A binder at this site has to reconcile two kinds of chemistry. The target, a probable 6-oxopurine nucleoside phosphorylase from bacteria, presents hydrophobic side chains that favor burial, interspersed with charged and polar groups that need new partners if they are stripped of water.

The target sequence is: MLGLITGSGFYDLPGVTDRRTPVLDTPYGPVELTLGTWNNCPVAFLPRHGSGHSVPPQRINYRANLWALHDVGARAVLATAVSGGINPSYANGTLVLIDQFVDQTSGRADTFFDDEVRHTDMTEPYDPDLRGILRHVADEEGLAVVDGGTYVCANGPRFETPAEIRMYAGFGGDLVGMTGYPEVALARELALPYASVGVVSNPAAGLGDVELTLDEIWQVLAIAADPVARLLGGAATVLGARWVQG

The starting binder is a nanobody of 123 residues: EVQLLESGGGEVQPGGSLRLSCAASGFTLSDNVNSWYRQAPGKQREWVSTILLSGNTNYAESVKGRFTISRDNAKNTLYLQMSSLRAEDTAVYYCATFDAEVVLRLGDLAFYWGQGTLVTVKP

Predicted starting complex, target first:
Amino acid sequence: MLGLITGSGFYDLPGVTDRRTPVLDTPYGPVELTLGTWNNCPVAFLPRHGSGHSVPPQRINYRANLWALHDVGARAVLATAVSGGINPSYANGTLVLIDQFVDQTSGRADTFFDDEVRHTDMTEPYDPDLRGILRHVADEEGLAVVDGGTYVCANGPRFETPAEIRMYAGFGGDLVGMTGYPEVALARELALPYASVGVVSNPAAGLGDVELTLDEIWQVLAIAADPVARLLGGAATVLGARWVQG
Amino acid sequence: EVQLLESGGGEVQPGGSLRLSCAASGFTLSDNVNSWYRQAPGKQREWVSTILLSGNTNYAESVKGRFTISRDNAKNTLYLQMSSLRAEDTAVYYCATFDAEVVLRLGDLAFYWGQGTLVTVKP
Repeated sequence: MLGLITGSGFYDLPGVTDRRTPVLDTPYGPVELTLGTWNNCPVAFLPRHGSGHSVPPQRINYRANLWALHDVGARAVLATAVSGGINPSYANGTLVLIDQFVDQTSGRADTFFDDEVRHTDMTEPYDPDLRGILRHVADEEGLAVVDGGTYVCANGPRFETPAEIRMYAGFGGDLVGMTGYPEVALARELALPYASVGVVSNPAAGLGDVELTLDEIWQVLAIAADPVARLLGGAATVLGARWVQG
Repeated sequence: EVQLLESGGGEVQPGGSLRLSCAASGFTLSDNVNSWYRQAPGKQREWVSTILLSGNTNYAESVKGRFTISRDNAKNTLYLQMSSLRAEDTAVYYCATFDAEVVLRLGDLAFYWGQGTLVTVKP
């Protein structure tokens, strides 16, 4: 089974069949999943912000989410992350196969290991095999992606200041969002392969040459929606075929 | 339940016209960004046109001047008026929408897609 942490619309795509919406009890709270079949791959869709899209980034129950995906038998997780661009080569609409993170959040419950001492390796927090699959799918689909990038996770809910963005650039940040941590770290604690597609919607605070209007940001995202769906669906095809063997 | 239902597809001669409709239920189209996409046989899905919350419209270069996107807020329906149709316009056309406020505030992609309607431009 492939876990998908995305917006809710992906499970309504024409190719998703046999849908059901169980609520799973976890030690960290209940989670509603959308289960189905996508490109002959069993999938579990998890809308990060809840079915009503009302949960802000700092209040997401990341532990329940990753636990629920693990508990339903997910063998890999793919996520999306709408992001501001820090790296000047990231044009609006750039898709990034994220390979590192820097945690700038505070107060998020970010470990399953409260009752035992466990030091999880974060050298390659985004799974190289899953990133390789995404790169292969991008090549097959004729989609441009950037292979690798450092994701800075800000706490939110406020946007970053230009001074904060200069600091992030100074320590090697390429893009910034509010939802990638502790998601990636919790997946690693569960030994659950995880990868994330960063979607650059706009320059990060203080970096644009010309101030983008909301209309321009929305247009970028409208164009990006289908390429992202094709990446995730193509990965489902590859993983589904691989996992039929066992 | 959020639902998008396309209609108005069919066969047409080159140079002809069709009007596609996308009826929305479970949400208000004008509170969202609304788009048309298409997928020709054996090809990748491609963006066609968008109408924004402001009412401003954008078009793919391949359809500019021939296609017009519009929205009837009273009927909660998105339209694509297609004219001067060509063989390369043959495709399944999909409407899609996303809640711009949710995406901006929450940093996630939340798109809703229709099931598609087939447009065939005869050779």

Residues are numbered sequentially along each chain, not by an antibody scheme. Every structure and binding outcome here is computed, and none is measured.

At the start, the binder's CDR2 loop lies against target D215, W218 and Q219, while its long CDR3 loop reaches from W218 and L221 across to target V82, H49 and H53. Each candidate is made from the reference, meaning the best design so far, and compared with it.

Does changing V to W at position 103 and G to N at position 107 do anything to binding?

Yes, the pair is predicted to strengthen it. In CDR3, W103 keeps the valine's contact with target L221 and trades W218 for I217. N107 gives up the glycine's backbone hydrogen bond to target V82 and rests against M178. The larger side chains may fill the site more fully, though neither can be credited alone. Both changes enter the reference.

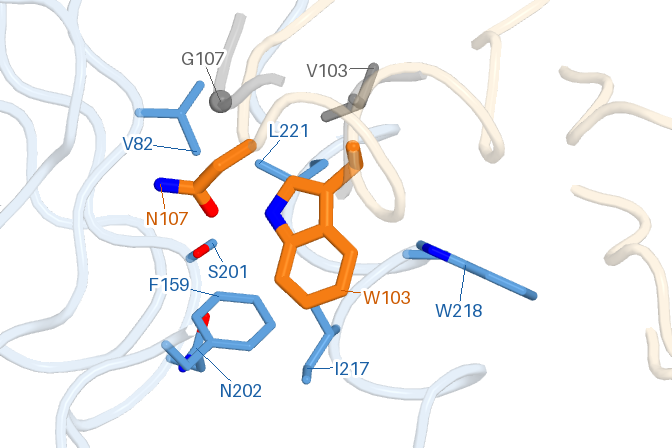
V to W at 103 and G to N at 107, with old side chains gray, new ones orange, and target residues including V82, I217 and L221 blue. Throughout, dashed lines are the polar contacts of just the one model drawn; the text counts only contacts that most of the models share.

Is the interaction likely to be reinforced by D to T at position 99 and W to L at position 103?

No, it is predicted to be undermined. CDR3 position 99 only grazes target H53 with either residue. L103 touches target W218 instead of I217 and L221, which suggests that leucine lacks the tryptophan's reach, although the change at 99 could also matter.

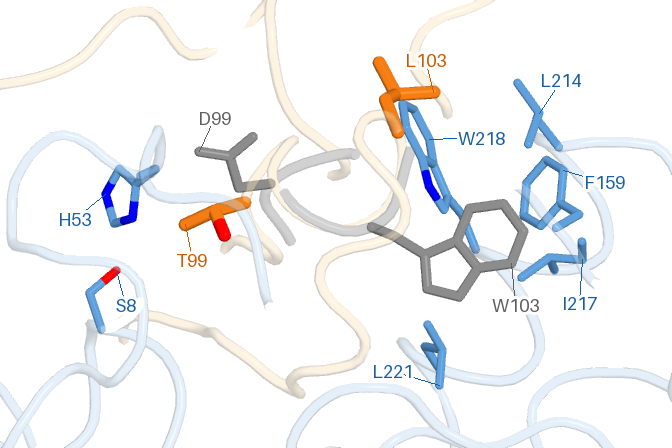
W to L at 103 and D to T at 99, with target H53, I217, W218 and L221.

Is binding preserved, improved or reduced following S to E at position 35 and L to Y at position 106?

Predicted binding is greatly reduced. In the reference, S35 in CDR1 brushes target A222, and L106 in CDR3 nestles against target H49, H53 and P56. The candidate cannot be placed reliably, so crowding or a buried charge is only a possible explanation.

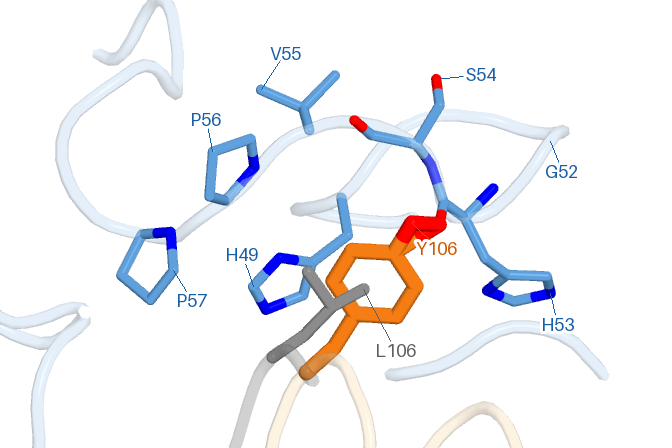
L to Y at 106, with target H49, H53 and P56.

Would L to W at position 52 tighten or loosen the grip on the target?

It is expected to loosen it. This CDR2 side chain shifts from target D215 and W218 to W218 and Q219, while binder N56 and N58 lose their hydrogen bonds to target D215 and Q219, respectively. The bulky indole may be disturbing its polar neighbors.

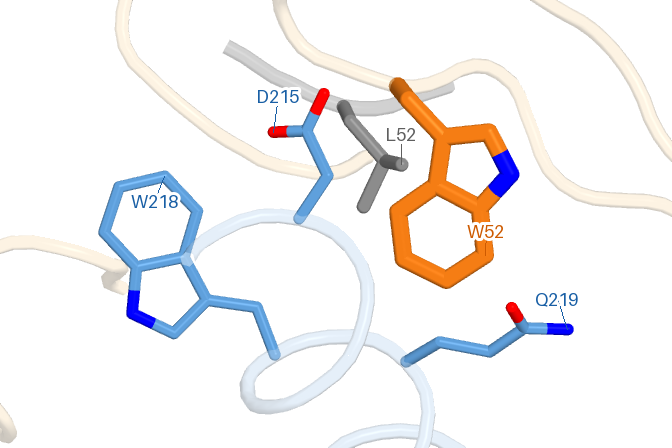
L to W at 52, with target D215, W218 and Q219.

Is the candidate with N to L at position 58 and L to Q at position 109 worse at binding than the reference?

Yes, it is predicted to be far worse, and no dependable arrangement emerges. Leucine cannot make the side-chain hydrogen bond that N58 in CDR2 offers target Q219. Glutamine puts a polar amide where L109 in CDR3 meets hydrophobic target V82 and L221. Either mismatch could contribute.

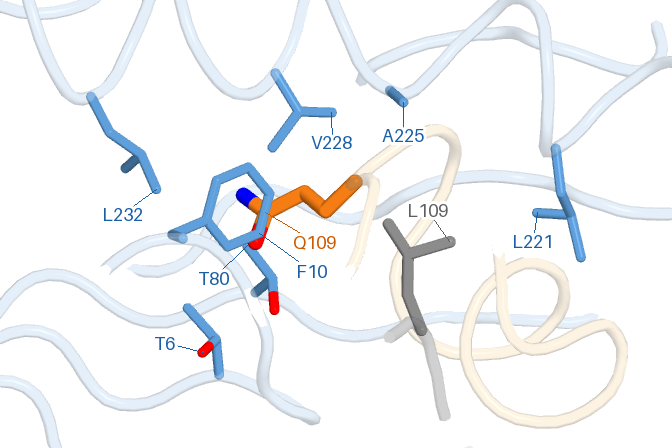
L to Q at 109, laid onto the reference pose, with target F10, L221 and V228.

Does changing F to S at position 98 and F to D at position 111 affect binding at all?

Yes, it sharply weakens predicted binding. In the reference, these CDR3 rings cover a target helix, F98 at W218 and L221, and F111 at L221, A222 and A225. The new contacts are uncertain, but a small hydroxyl and a carboxylate are probably poor substitutes on so nonpolar a surface.

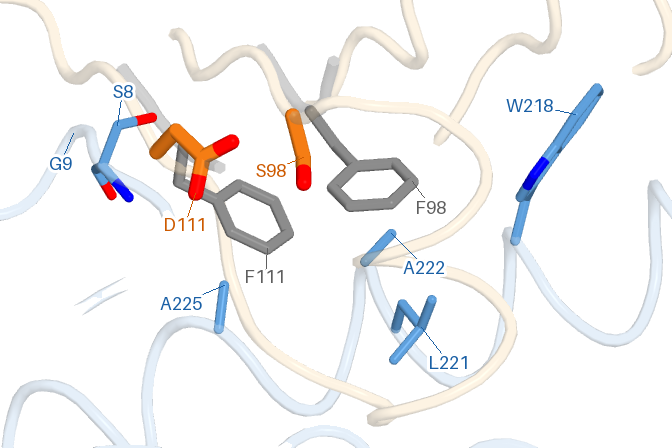
F to D at 111 and F to S at 98, laid onto the reference pose, with target W218, L221 and A225.

Are L to H at position 104 and F to H at position 111 likely to reinforce the interaction?

No, they are predicted to undermine it severely. L104 in CDR3 normally leans on target W218, and F111 on the same helix. Histidine may be too polar for these places, but without a trustworthy model of the complex, that remains an inference.

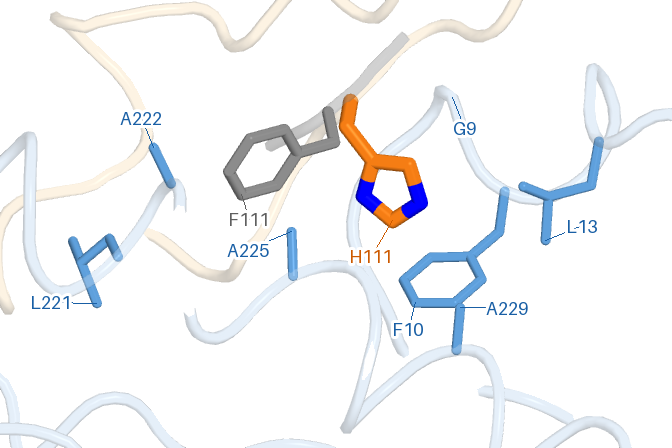
F to H at 111, with target L221, A222 and A225.

Following T to L at position 50 and A to E at position 100, is binding preserved, improved or reduced?

It is computed to be reduced. L50 in CDR2 keeps target Q219 and adds I223, while E100 in CDR3 stays against target W218. Framework Q44 and R45, however, lose packing with target E141 and D226, and Q44 loses a hydrogen bond to E141. Those losses, or a charge beside the tryptophan, may outweigh the added contact.

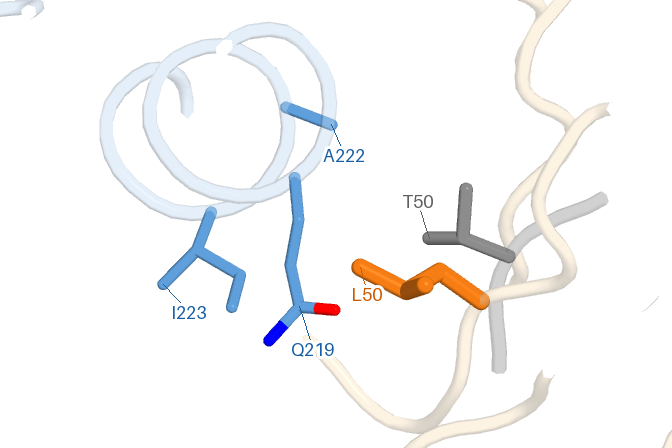
T to L at 50, with target Q219, A222 and I223.

Would L to P at position 53 and L to W at position 109 tighten or loosen the grip?

They are predicted to tighten it. P53 in CDR2 touches target W218, as the leucine does. W109 gives up a backbone hydrogen bond to target S8, but keeps V82 and L221 and adds T80, V199, A224, A225 and V228. Filling this largely hydrophobic pocket is a plausible cause, though the proline may contribute. Both changes are carried forward.

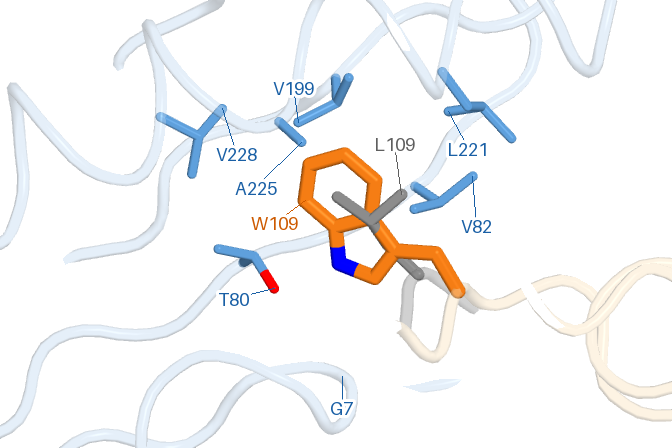
L to W at 109, with target T80, V82, V199, L221 and V228.

Is the candidate with N to G at position 107 and W to F at position 109 a worse binder than the reference?

Yes, it is modelled as worse. G107 loses the asparagine's contacts with target F159 and M178 and only skims V82. F109 retains target V82, V199 and L221 and regains the backbone bond to S8, but no longer reaches T80, A224, A225 or V228. Both changes appear to leave space unfilled.

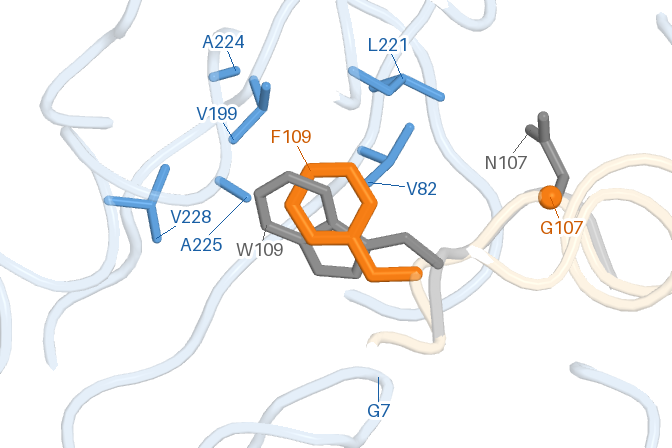
W to F at 109 and N to G at 107, with target V82, V199, L221 and V228.

Does L to I at position 52 make any difference to binding?

Yes, it is predicted to weaken it. I52 keeps target D215 and adds Q219, while binder T50 loses its hydrogen bond to that glutamine. Branching nearer the backbone may fit less well, but the contacts do not clearly explain the result.

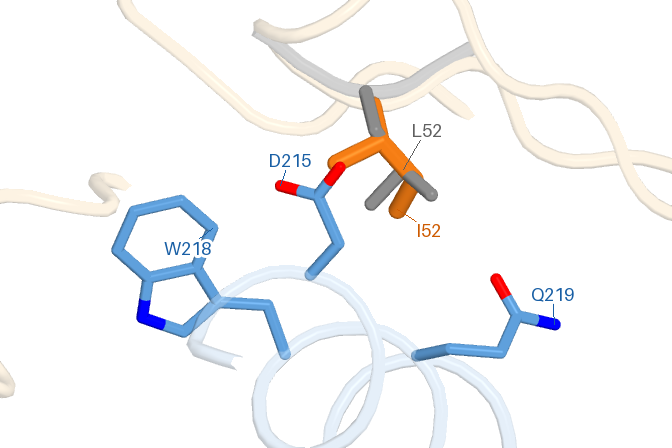
L to I at 52, with target D215, W218 and Q219.

Is the interaction likely to be reinforced by L to W at position 52 and A to N at position 110?

No, it is expected to be much weaker. N110 in CDR3 settles against target S8 and H53, which the alanine scarcely reaches, and hydrogen-bonds to S8. Yet W52 leaves target D215 for Q219, and binder Q44, W47 and N58 lose interactions with target R230, I223 and Q219, respectively. Tryptophan again seems disruptive, though N110 may share the blame.

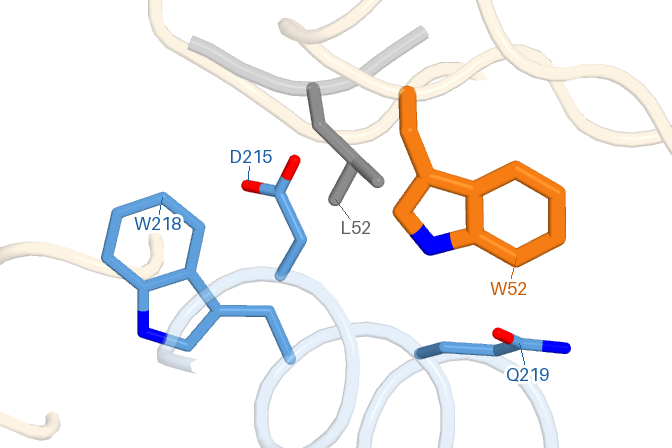
L to W at 52, with target D215, W218 and Q219.

Is binding preserved, improved or reduced following L to F at position 52?

Predicted binding is improved. Where the reference leucine touches only target D215, F52 spans D215, W218 and Q219. Binder W103 also shifts from target W218 to L214. A flat phenyl ring seems to cover this helix better than the aliphatic side chains, without tryptophan's bulk. The change joins the reference.

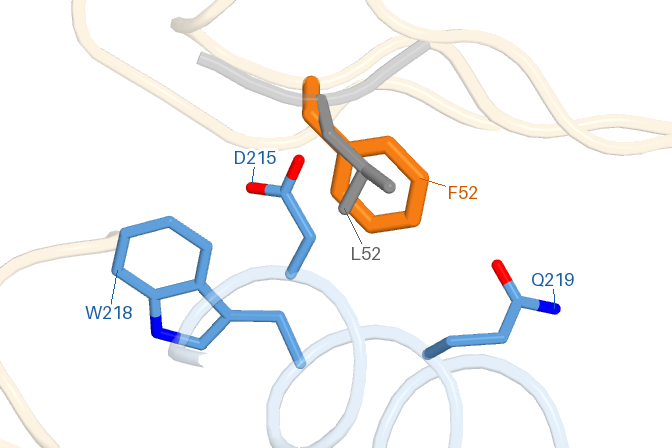
L to F at 52, with target D215, W218 and Q219.

Would W to A at position 103 and W to F at position 109 tighten or loosen the hold on the target?

They are predicted to loosen it greatly. W103 lies among target F159, L214, I217 and L221 and hydrogen-bonds to S201, whereas A103 makes no lasting contact. F109 keeps much of its pocket but loses target A224 and T80, including a hydrogen bond to the latter. The vacancy at 103 probably matters, though its effect is not isolated.

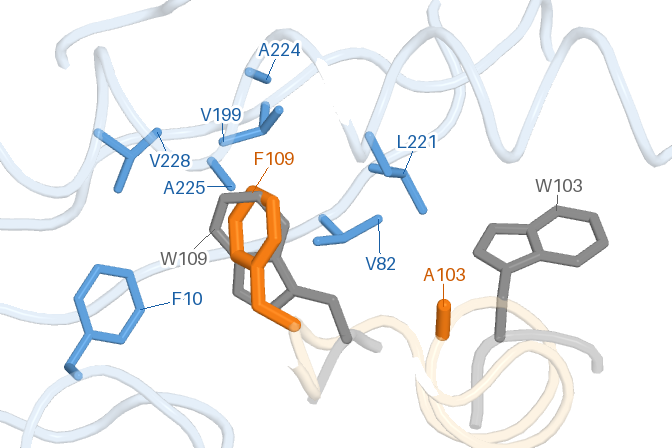
W to F at 109 and W to A at 103, with target F10, V82, V199 and L221.

Which design is best overall?

It is the one carrying F52, P53, W103, N107 and W109, predicted to bind far better than the start and with a confidently modelled interface.

Its sequence is: EVQLLESGGGEVQPGGSLRLSCAASGFTLSDNVNSWYRQAPGKQREWVSTIFPSGNTNYAESVKGRFTISRDNAKNTLYLQMSSLRAEDTAVYYCATFDAEVWLRLNDWAFYWGQGTLVTVKP

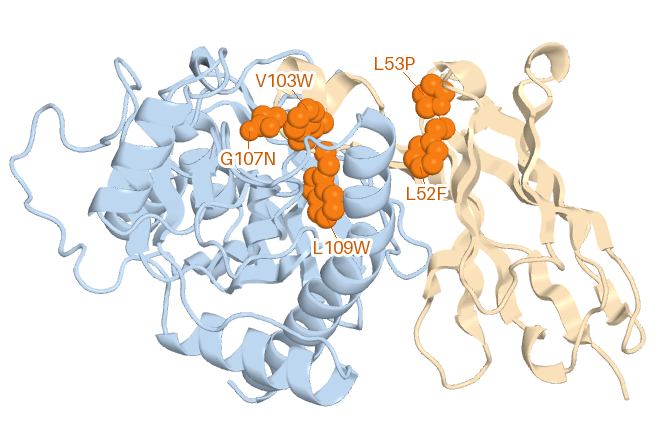
The final complex, with the target pale blue, the binder pale orange, and side chains that differ from the start as orange spheres.

What does this target want from a binder?

The predictions favor large hydrophobic side chains in CDR3: W109 in the pocket around target V82, V199 and V228, W103 beside target I217 and L221, and F98, L104 and F111 along the helical surface. They also favor keeping L106 against the target's histidine-bearing loop and N107 against M178. All these preferences rest on paired changes. The directly isolated one is in CDR2, where phenylalanine at 52 outranks leucine, and isoleucine and tryptophan fall below it.

Around this core, the best model keeps polar partners, with binder S54 and N56 hydrogen-bonded to target D215, and binder R45 and D108 in salt bridges with target D226 and R48. The predictions argue against shrinking the CDR3 tryptophans, putting polar or charged groups on the hydrophobic surface, or adding bulk that costs neighboring hydrogen bonds.